# Shaping a minibinder for a transposase

The target is a transposase, or possibly one domain of it.

Target sequence: MAQAPKNVEVRLKLPMLEIAGSWEPNDAERRAAWELYVELITRVSVVPLREDEGLLREALTSLYSLFGTTREILRRHGPQIAEPKRNGEYNFGYLAVAMLNYGVRPLLAAWHPALEDWESRRPADRSLRDHERAWPQSAQLRTALNDTRRILAAYADLLATACGVPNLLGAYPNPRS

Starting binder sequence: QRLSKEQVKALFAKLASTLTEEERKDLLDMRDDFFDALDDGDDGDGDSARDLFRRYMNRFFDRLLERRARQ

The two are predicted to dock like this:
């Protein structure tokens, strides 16, 4: 059993929602937070992208898969990770659902169909990377992905704090040097 | 997107630097087991590497919580 519950300060600025307050994770919530944290720190949608690195399609697919992954985590850890706490306190279930519905879903709703339409026009002899580079909206989507990445990085930092571990996103080899 | 061995090594090294001696031993044992299991499945499927990383990191966290609870 966890010995010392930690009060975690929550500050997340999501599209159309600001979350500010406190969260006192129980043991089940810390385990769920760890699982989601591990998923986030290994996804291309959270790791910084250089302008000419990776596929936009892969980033969108990675973000889309977070819904299923989060649902599985919620199922495995049971209702105590979503139980109401004291007035003004958050729980893991609320934070995870808010992140998906306010942090990720708006980007997917706007951009998944737009990129899919562009992909349907790719000539057979053009690579996926060259076709994405030719997309007039590629810079706009990359900006939106970077904005979402910052939100997810803040969320990952919250989860790391709840787990009592350092934020590992800075451990990756940095392309700048 | 696939996990690279370089990224995983960097993650293990960073986490290890923040741990007590006993916690670090658990982590490094998990690291060795992870890379042994990865080498056994070294066919580049990607999904298996991510599943392995997930399982070993979860096992480490369970051990970490147990140690910190027992002080």
């Amino acid at each position: 059993m966890a010995q010392a519950p930690k009060n975690v300060e929550v500050r997340l600025k999501l599209p159309m929602l600001e979350i500010a307050g406190s969260w006192e994770p129980n043991d089940a919530e810390r385990r769920a937070a760890w699982e989601l944290y591990v998923e986030l720190i290994t996804r291309v949608s959270v790791v910084p992208l250089r302008e000419d690195e990776g596929l936009l399609r892969e980033a969108l697919t990675s973000l889309y898969s977070l819904f299923g992954t989060t649902r599985e985590i919620l199922r495995r850890h049971g209702p105590q990770i979503a139980e109401p706490k004291r007035n003004g306190e958050y729980n893991f279930g609320y934070l995870a659902v808010a992140m998906l519905n306010y942090g990720v879903r708006p980007l997917l709703a706007a951009w998944h169909p737009a990129l899919e339409d562009w992909e349907s026009r790719r000539p057979a002899d053009r690579s996926l990377r060259d076709h994405e580079r030719a997309w007039p909206q590629s810079a706009q989507l990359r900006t939106a992905l970077n904005d979402t990445r910052r939100i997810l990085a803040a969320y990952a930092d919250l989860l790391a704090t709840a787990c009592g571990v350092p934020n590992l996103l800075g451990a990756y080899p940095n392309p700048r040097s | 997107q696939r996990l690279s061995k370089e990224q995983v090594k960097a993650l293990f090294a960073k986490l290890a630097s923040t741990l007590t001696e006993e916690e670090r031993k658990d982590l490094l044992d998990m690291r060795d087991d992870f890379f042994d299991a990865l080498d056994d499945g070294d066919d580049g499927d990607g999904d298996s590497a991510r599943d392995l990383f997930r399982r070993y990191m979860n096992r480490f966290f369970d051990r970490l919580l147990e140690r910190r609870a027992r002080q």

All structures and binding effects here are computed predictions, not measurements.

## Helix 3 and the binder's N-terminal end

What happens when the starting design, our first template, takes Q7M and F61I? The binder's Q7 rests on the target's Y172, and F61 lies against target residues R30, R31, W34 and C163. This variant is predicted to bind far more weakly. It has no reliable modeled pose, so its contacts are unknown, but a branched isoleucine may cover less surface than a flat ring.

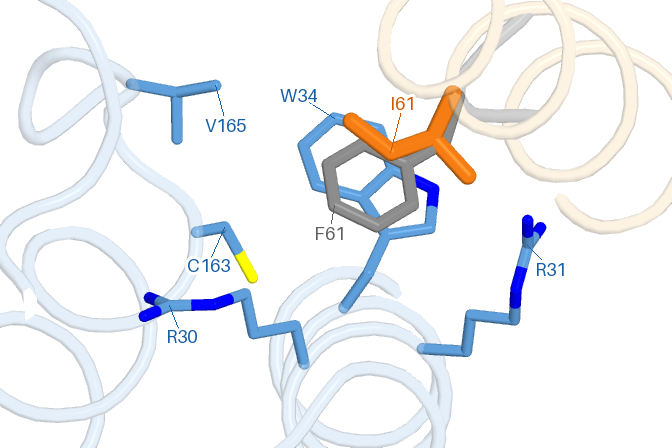
F61I beside target residues R30, R31, W34 and C163, with the old side chain gray, the new one orange and the target's residues blue. Only one of the repeated predictions is pictured each time, with dashes for its possible hydrogen bonds; only those that persist from model to model count as bonds in the text.

How does F61H fare alongside D62S, which replaces the binder's salt bridge partner for the target's R31? The pair is predicted to destabilize the complex greatly. H61 keeps only the target's W34 among phenylalanine's four neighbors, and S62 just grazes R31. Lost packing and a lost charge pair could both contribute.

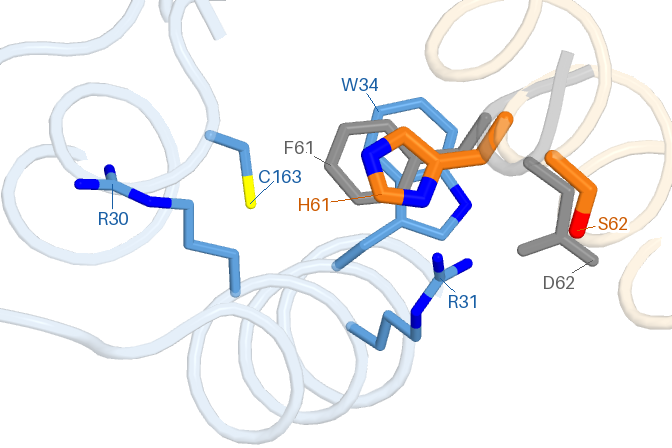
F61H and D62S with target residues R30, R31, W34 and C163.

What about L3P with A69L? The binder's L3 sits in a loop against the target's T42, while A69 in helix 3 makes no lasting contact. A much weaker binder is expected. No dependable pose emerges to explain why, although proline could restrict the loop's shape.

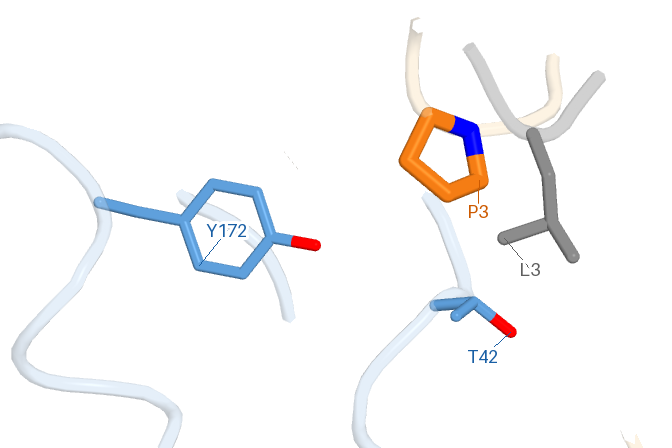
L3P near target residues T42 and Y172.

Suppose the binder takes L3F and L11M, changing both the leucine on the target's T42 and the helix 1 leucine on its I41, L168 and Y172? Predicted binding is about unchanged, and the template stays. F3 still meets T42, while M11 keeps only L168. Both positions seem to tolerate another hydrophobic side chain, though opposing effects could cancel.

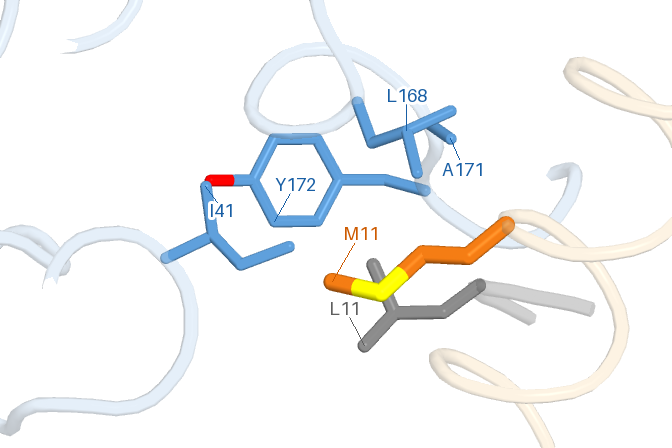
L11M among target residues I41, L168, A171 and Y172.

## Contacts along the target's loops

Where does Q7A with R68L lead? In the template, Q7 touches the target's Y172, and R68 hydrogen-bonds to the backbone of its G164. The variant is predicted to bind much more weakly. Its placement is uncertain, but alanine has little reach and leucine's side chain cannot donate a hydrogen bond, so either mutation may matter.

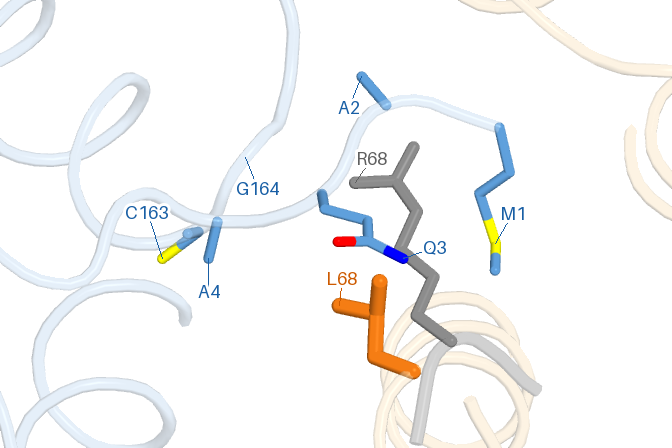
R68L with target residues M1 to A4, C163 and G164.

And R68N together with N58L? These replace the binder's hydrogen-bonding partners for the target's G164 and W34, respectively. Again the mutations are predicted to destabilize the complex severely, and no trustworthy pose results. Leucine lacks N58's amide, and asparagine at 68, although polar, may be too short to stand in for arginine.

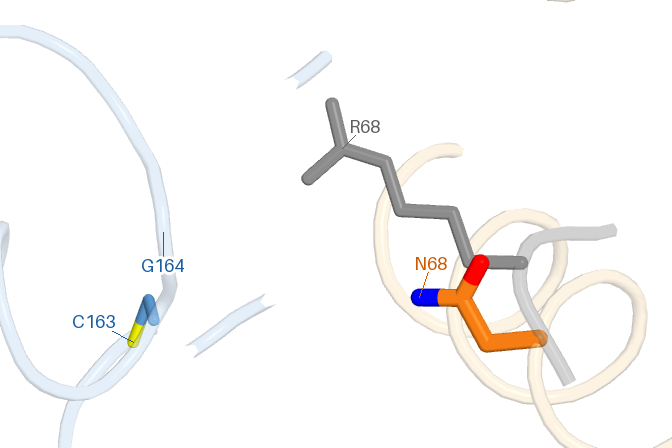
R68N next to target residues C163 and G164.

What follows from L15I and L65F? The binder's L15 nestles against the target's P166 and L168, and L65 leans on its R31. This is expected to be a far weaker binder, with no reliable pose to inspect. Both replacements are hydrophobic, so shape may be the issue: isoleucine branches closer to the backbone, and phenylalanine needs more room.

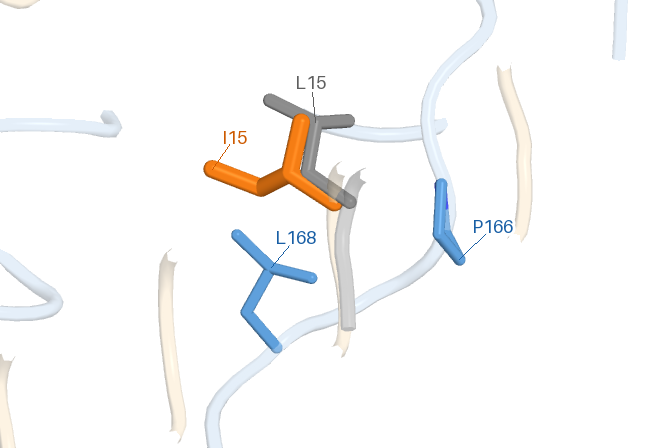
L15I facing target residues P166 and L168.

How does the binder respond to A10L and R68F? A10 only brushes the target's A171 and P173, while R68 supplies the bond to G164. The variant is predicted to bind more weakly. L10 remains at the fringe. F68 now lies against the target's M1, as does the binder's L19, and the binder's E23 bonds to M1's backbone. These additions apparently do not make up for what is lost.

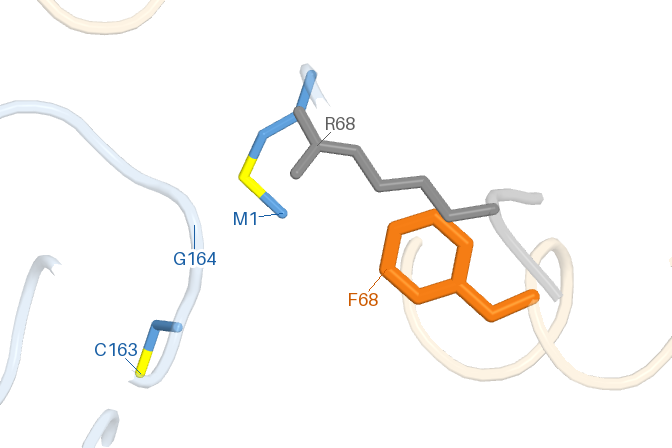
R68F with target residues M1, C163 and G164.

What do L15H and D62N do, given that L15 covers the target's P166 and L168 and D62 pairs with its R31? Together they are predicted to destabilize the complex substantially. H15 touches the target's V165 instead, N62 makes a neutral hydrogen bond to R31, and the binder's Q71 picks up the target's M1. A polar ring may suit the hydrophobic patch poorly, and an amide lacks aspartate's charge attraction.

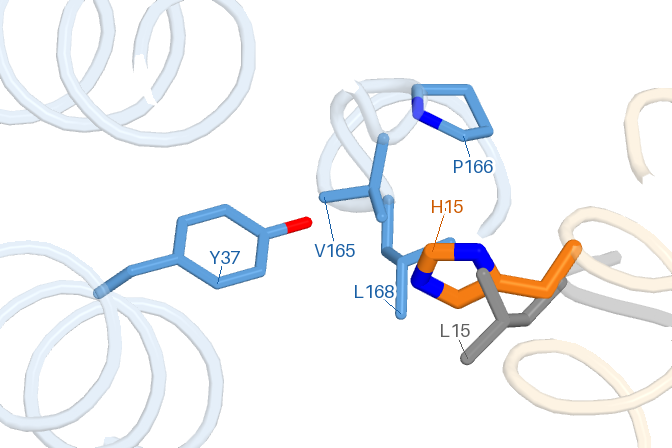
L15H among target residues Y37, V165, P166 and L168.

## Around the target's W34

Next, what comes of L15R with M57L? Besides L15's contacts with the target's P166 and L168, this involves the binder's M57, which lies across the target's W34 and V38 and bonds to W34 through its backbone. The result is expected to be a much weaker binder. With no confident placement, we can only infer that a charge beside a hydrophobic patch, or the loss of methionine's reach, is costly.

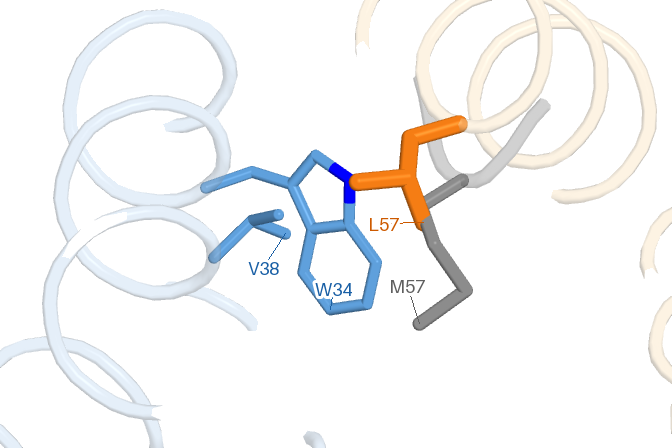
M57L beside target residues W34 and V38, with the variant laid onto the template's pose.

How do Q7W and M57I work out, replacing the binder's glutamine on the target's Y172 and its methionine on W34 and V38? This variant is predicted to bind far more weakly and also lacks a dependable pose. Both replacements for M57 are branched, so its slender, flexible chain may matter. Each comes with another mutation, however, and tryptophan's bulk could be responsible here.

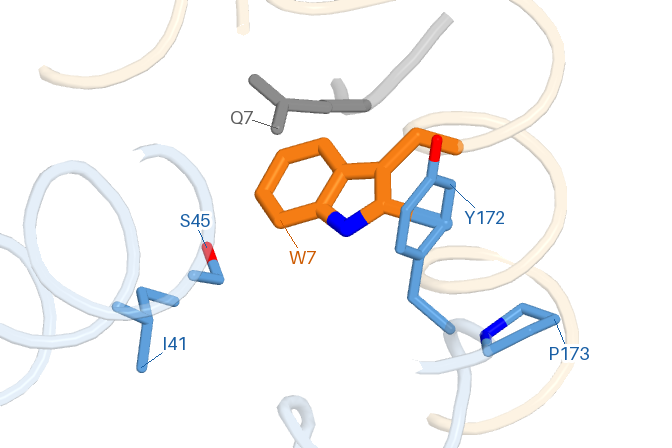
Q7W near target residues I41, S45, Y172 and P173.

What if N58I and R68H replace the binder residues that hydrogen-bond to the target's W34 and G164? A weaker binder is expected. I58 settles against the target's E35 and H68 against its Q3, while the binder's L19, E23 and L64 gain contacts with the target's M1. Both original hydrogen bonds are gone, and the contacts gathered around M1 again seem not to compensate.

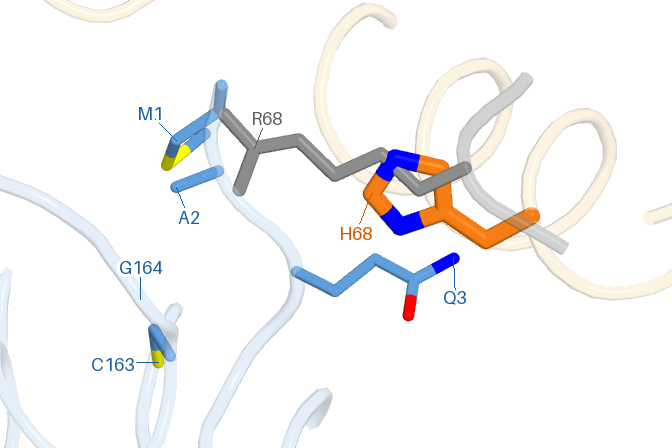
R68H with target residues M1, A2, Q3, C163 and G164.

## Helix 1 and the target-facing side of helix 3

What happens when L11M is paired with T18S? In the template, L11 touches the target's I41, L168 and Y172, and T18 touches its P166. The variant is predicted to bind more tightly and becomes the new template. M11 meets L168 and Y172, and S18 still meets P166, so the contacts do not explain the gain. L11M with L3F made no predicted difference, which hints at a role for serine, but neither mutation is tested alone.

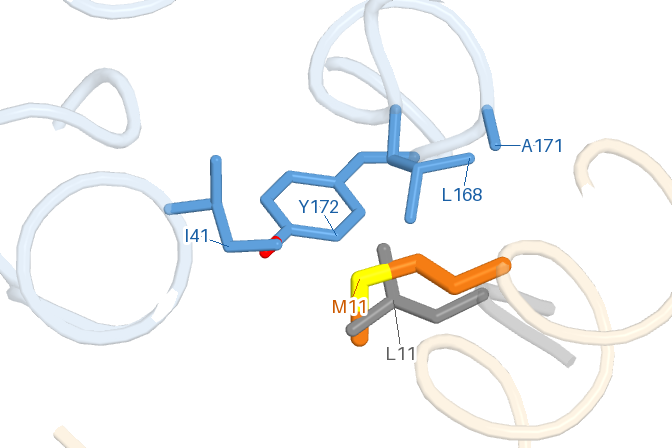
L11M with target residues I41, L168, A171 and Y172.

On this template, what is the effect of A10Q and R50Y? Here the binder's A10 rests on the target's A171, and R50 on its T42. The pair is predicted to destabilize the complex, so it is not kept. Q10 only skims the target's A171 and P173, while Y50 retains T42. A small residue may fit better at 10, though removing the charge at 50 could also count.

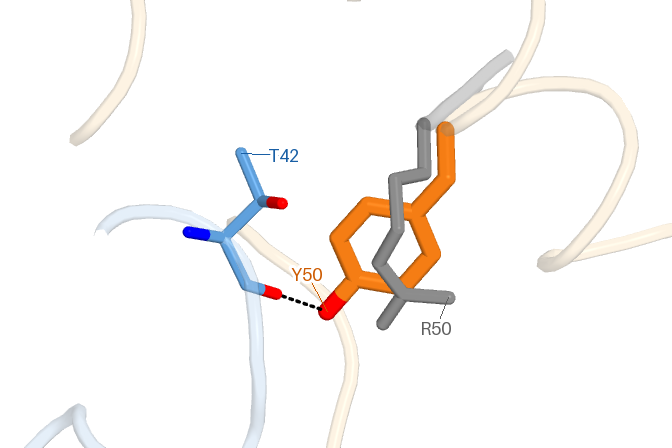
R50Y against target residue T42.

How about L3F with F61Y? In the current template, L3 contacts the target's T42, and F61 its R30, W34 and C163. This variant is expected to be a stronger binder and takes over as the template. F3 stays on T42, while Y61 keeps W34 and C163 and trades R30 for R31. Elsewhere, the binder's F53 gains the target's I41, L15 moves from the target's V165 to L168, S18 moves from P166 to M1, and K14 loses a bond to the backbone of the target's N167. Tyrosine's ring with a polar tip plausibly suits a site bordered by arginines, but the gain belongs to the pair.

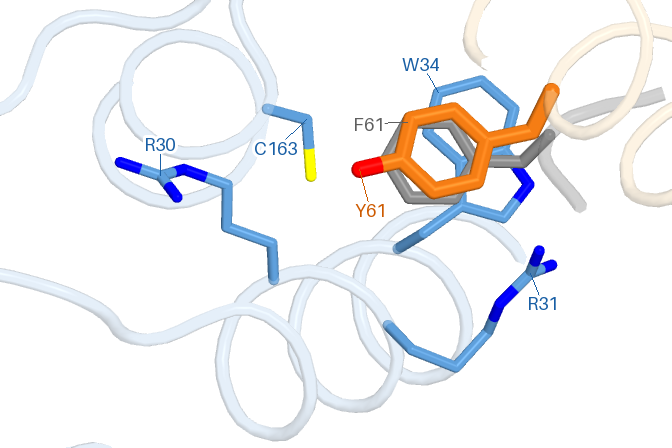
F61Y among target residues R30, R31, W34 and C163.

What do R54K and D62E bring, when the binder's R54 forms a salt bridge with the target's E39 and D62 forms one with its R31? The variant is predicted to bind more weakly, leaving the template in place. Both bridges survive, and K54 adds packing on the target's V38 and E62 on R31. The binder's K14, L15 and S18 regain their earlier contacts, while S18 and F60 lose the target's M1 and F53 loses its I41. Side-chain geometry may matter beyond charge, though the contacts give no clear cause.

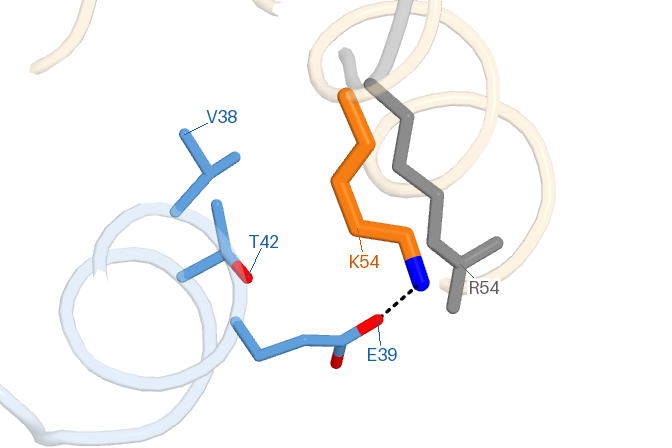
R54K beside target residues V38, E39 and T42.

## The interface as a whole

The best design carries L3F, L11M, T18S and F61Y. It has a confidently modeled interface and is predicted to bind far more tightly than the starting design.

Final binder sequence: QRFSKEQVKAMFAKLASSLTEEERKDLLDMRDDFFDALDDGDDGDGDSARDLFRRYMNRFYDRLLERRARQ

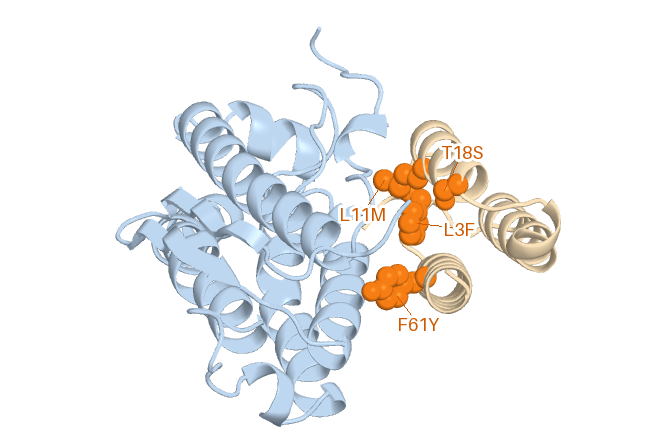
The final complex, with the target pale blue, the binder pale orange and the side chains that differ from the start shown as orange spheres.

What does this target want from a binder? Every variant changes two residues, so preferences at single positions remain inferences. On helix 3, the predictions favor a large aromatic ring at 61, with tyrosine against the target's R31, W34 and C163. Beside it they favor a flexible M57 over W34 and V38, and N58's hydrogen bond to W34. The binder's F53 and F60, never varied, extend this packing.

Around that core, the predictions favor R54 opposite the target's E39 and D62 opposite its R31. They also favor a long hydrogen-bond donor at 68, where arginine in the final model reaches the backbones of the target's A2, C163 and G164.

Toward the binder's N-terminus, the favored set is a hydrophobic residue at 3 on the target's T42, Q7 on Y172, a small A10 on A171, M11 and L15 on L168, and serine at 18. The predictions argue against proline at 3, polar or charged residues at 15, branched replacements at 15, 57 or 61, and giving up the hydrogen bonds at 58 and 68 for extra packing. Even swaps that preserve charge or hydrophobicity deserve caution.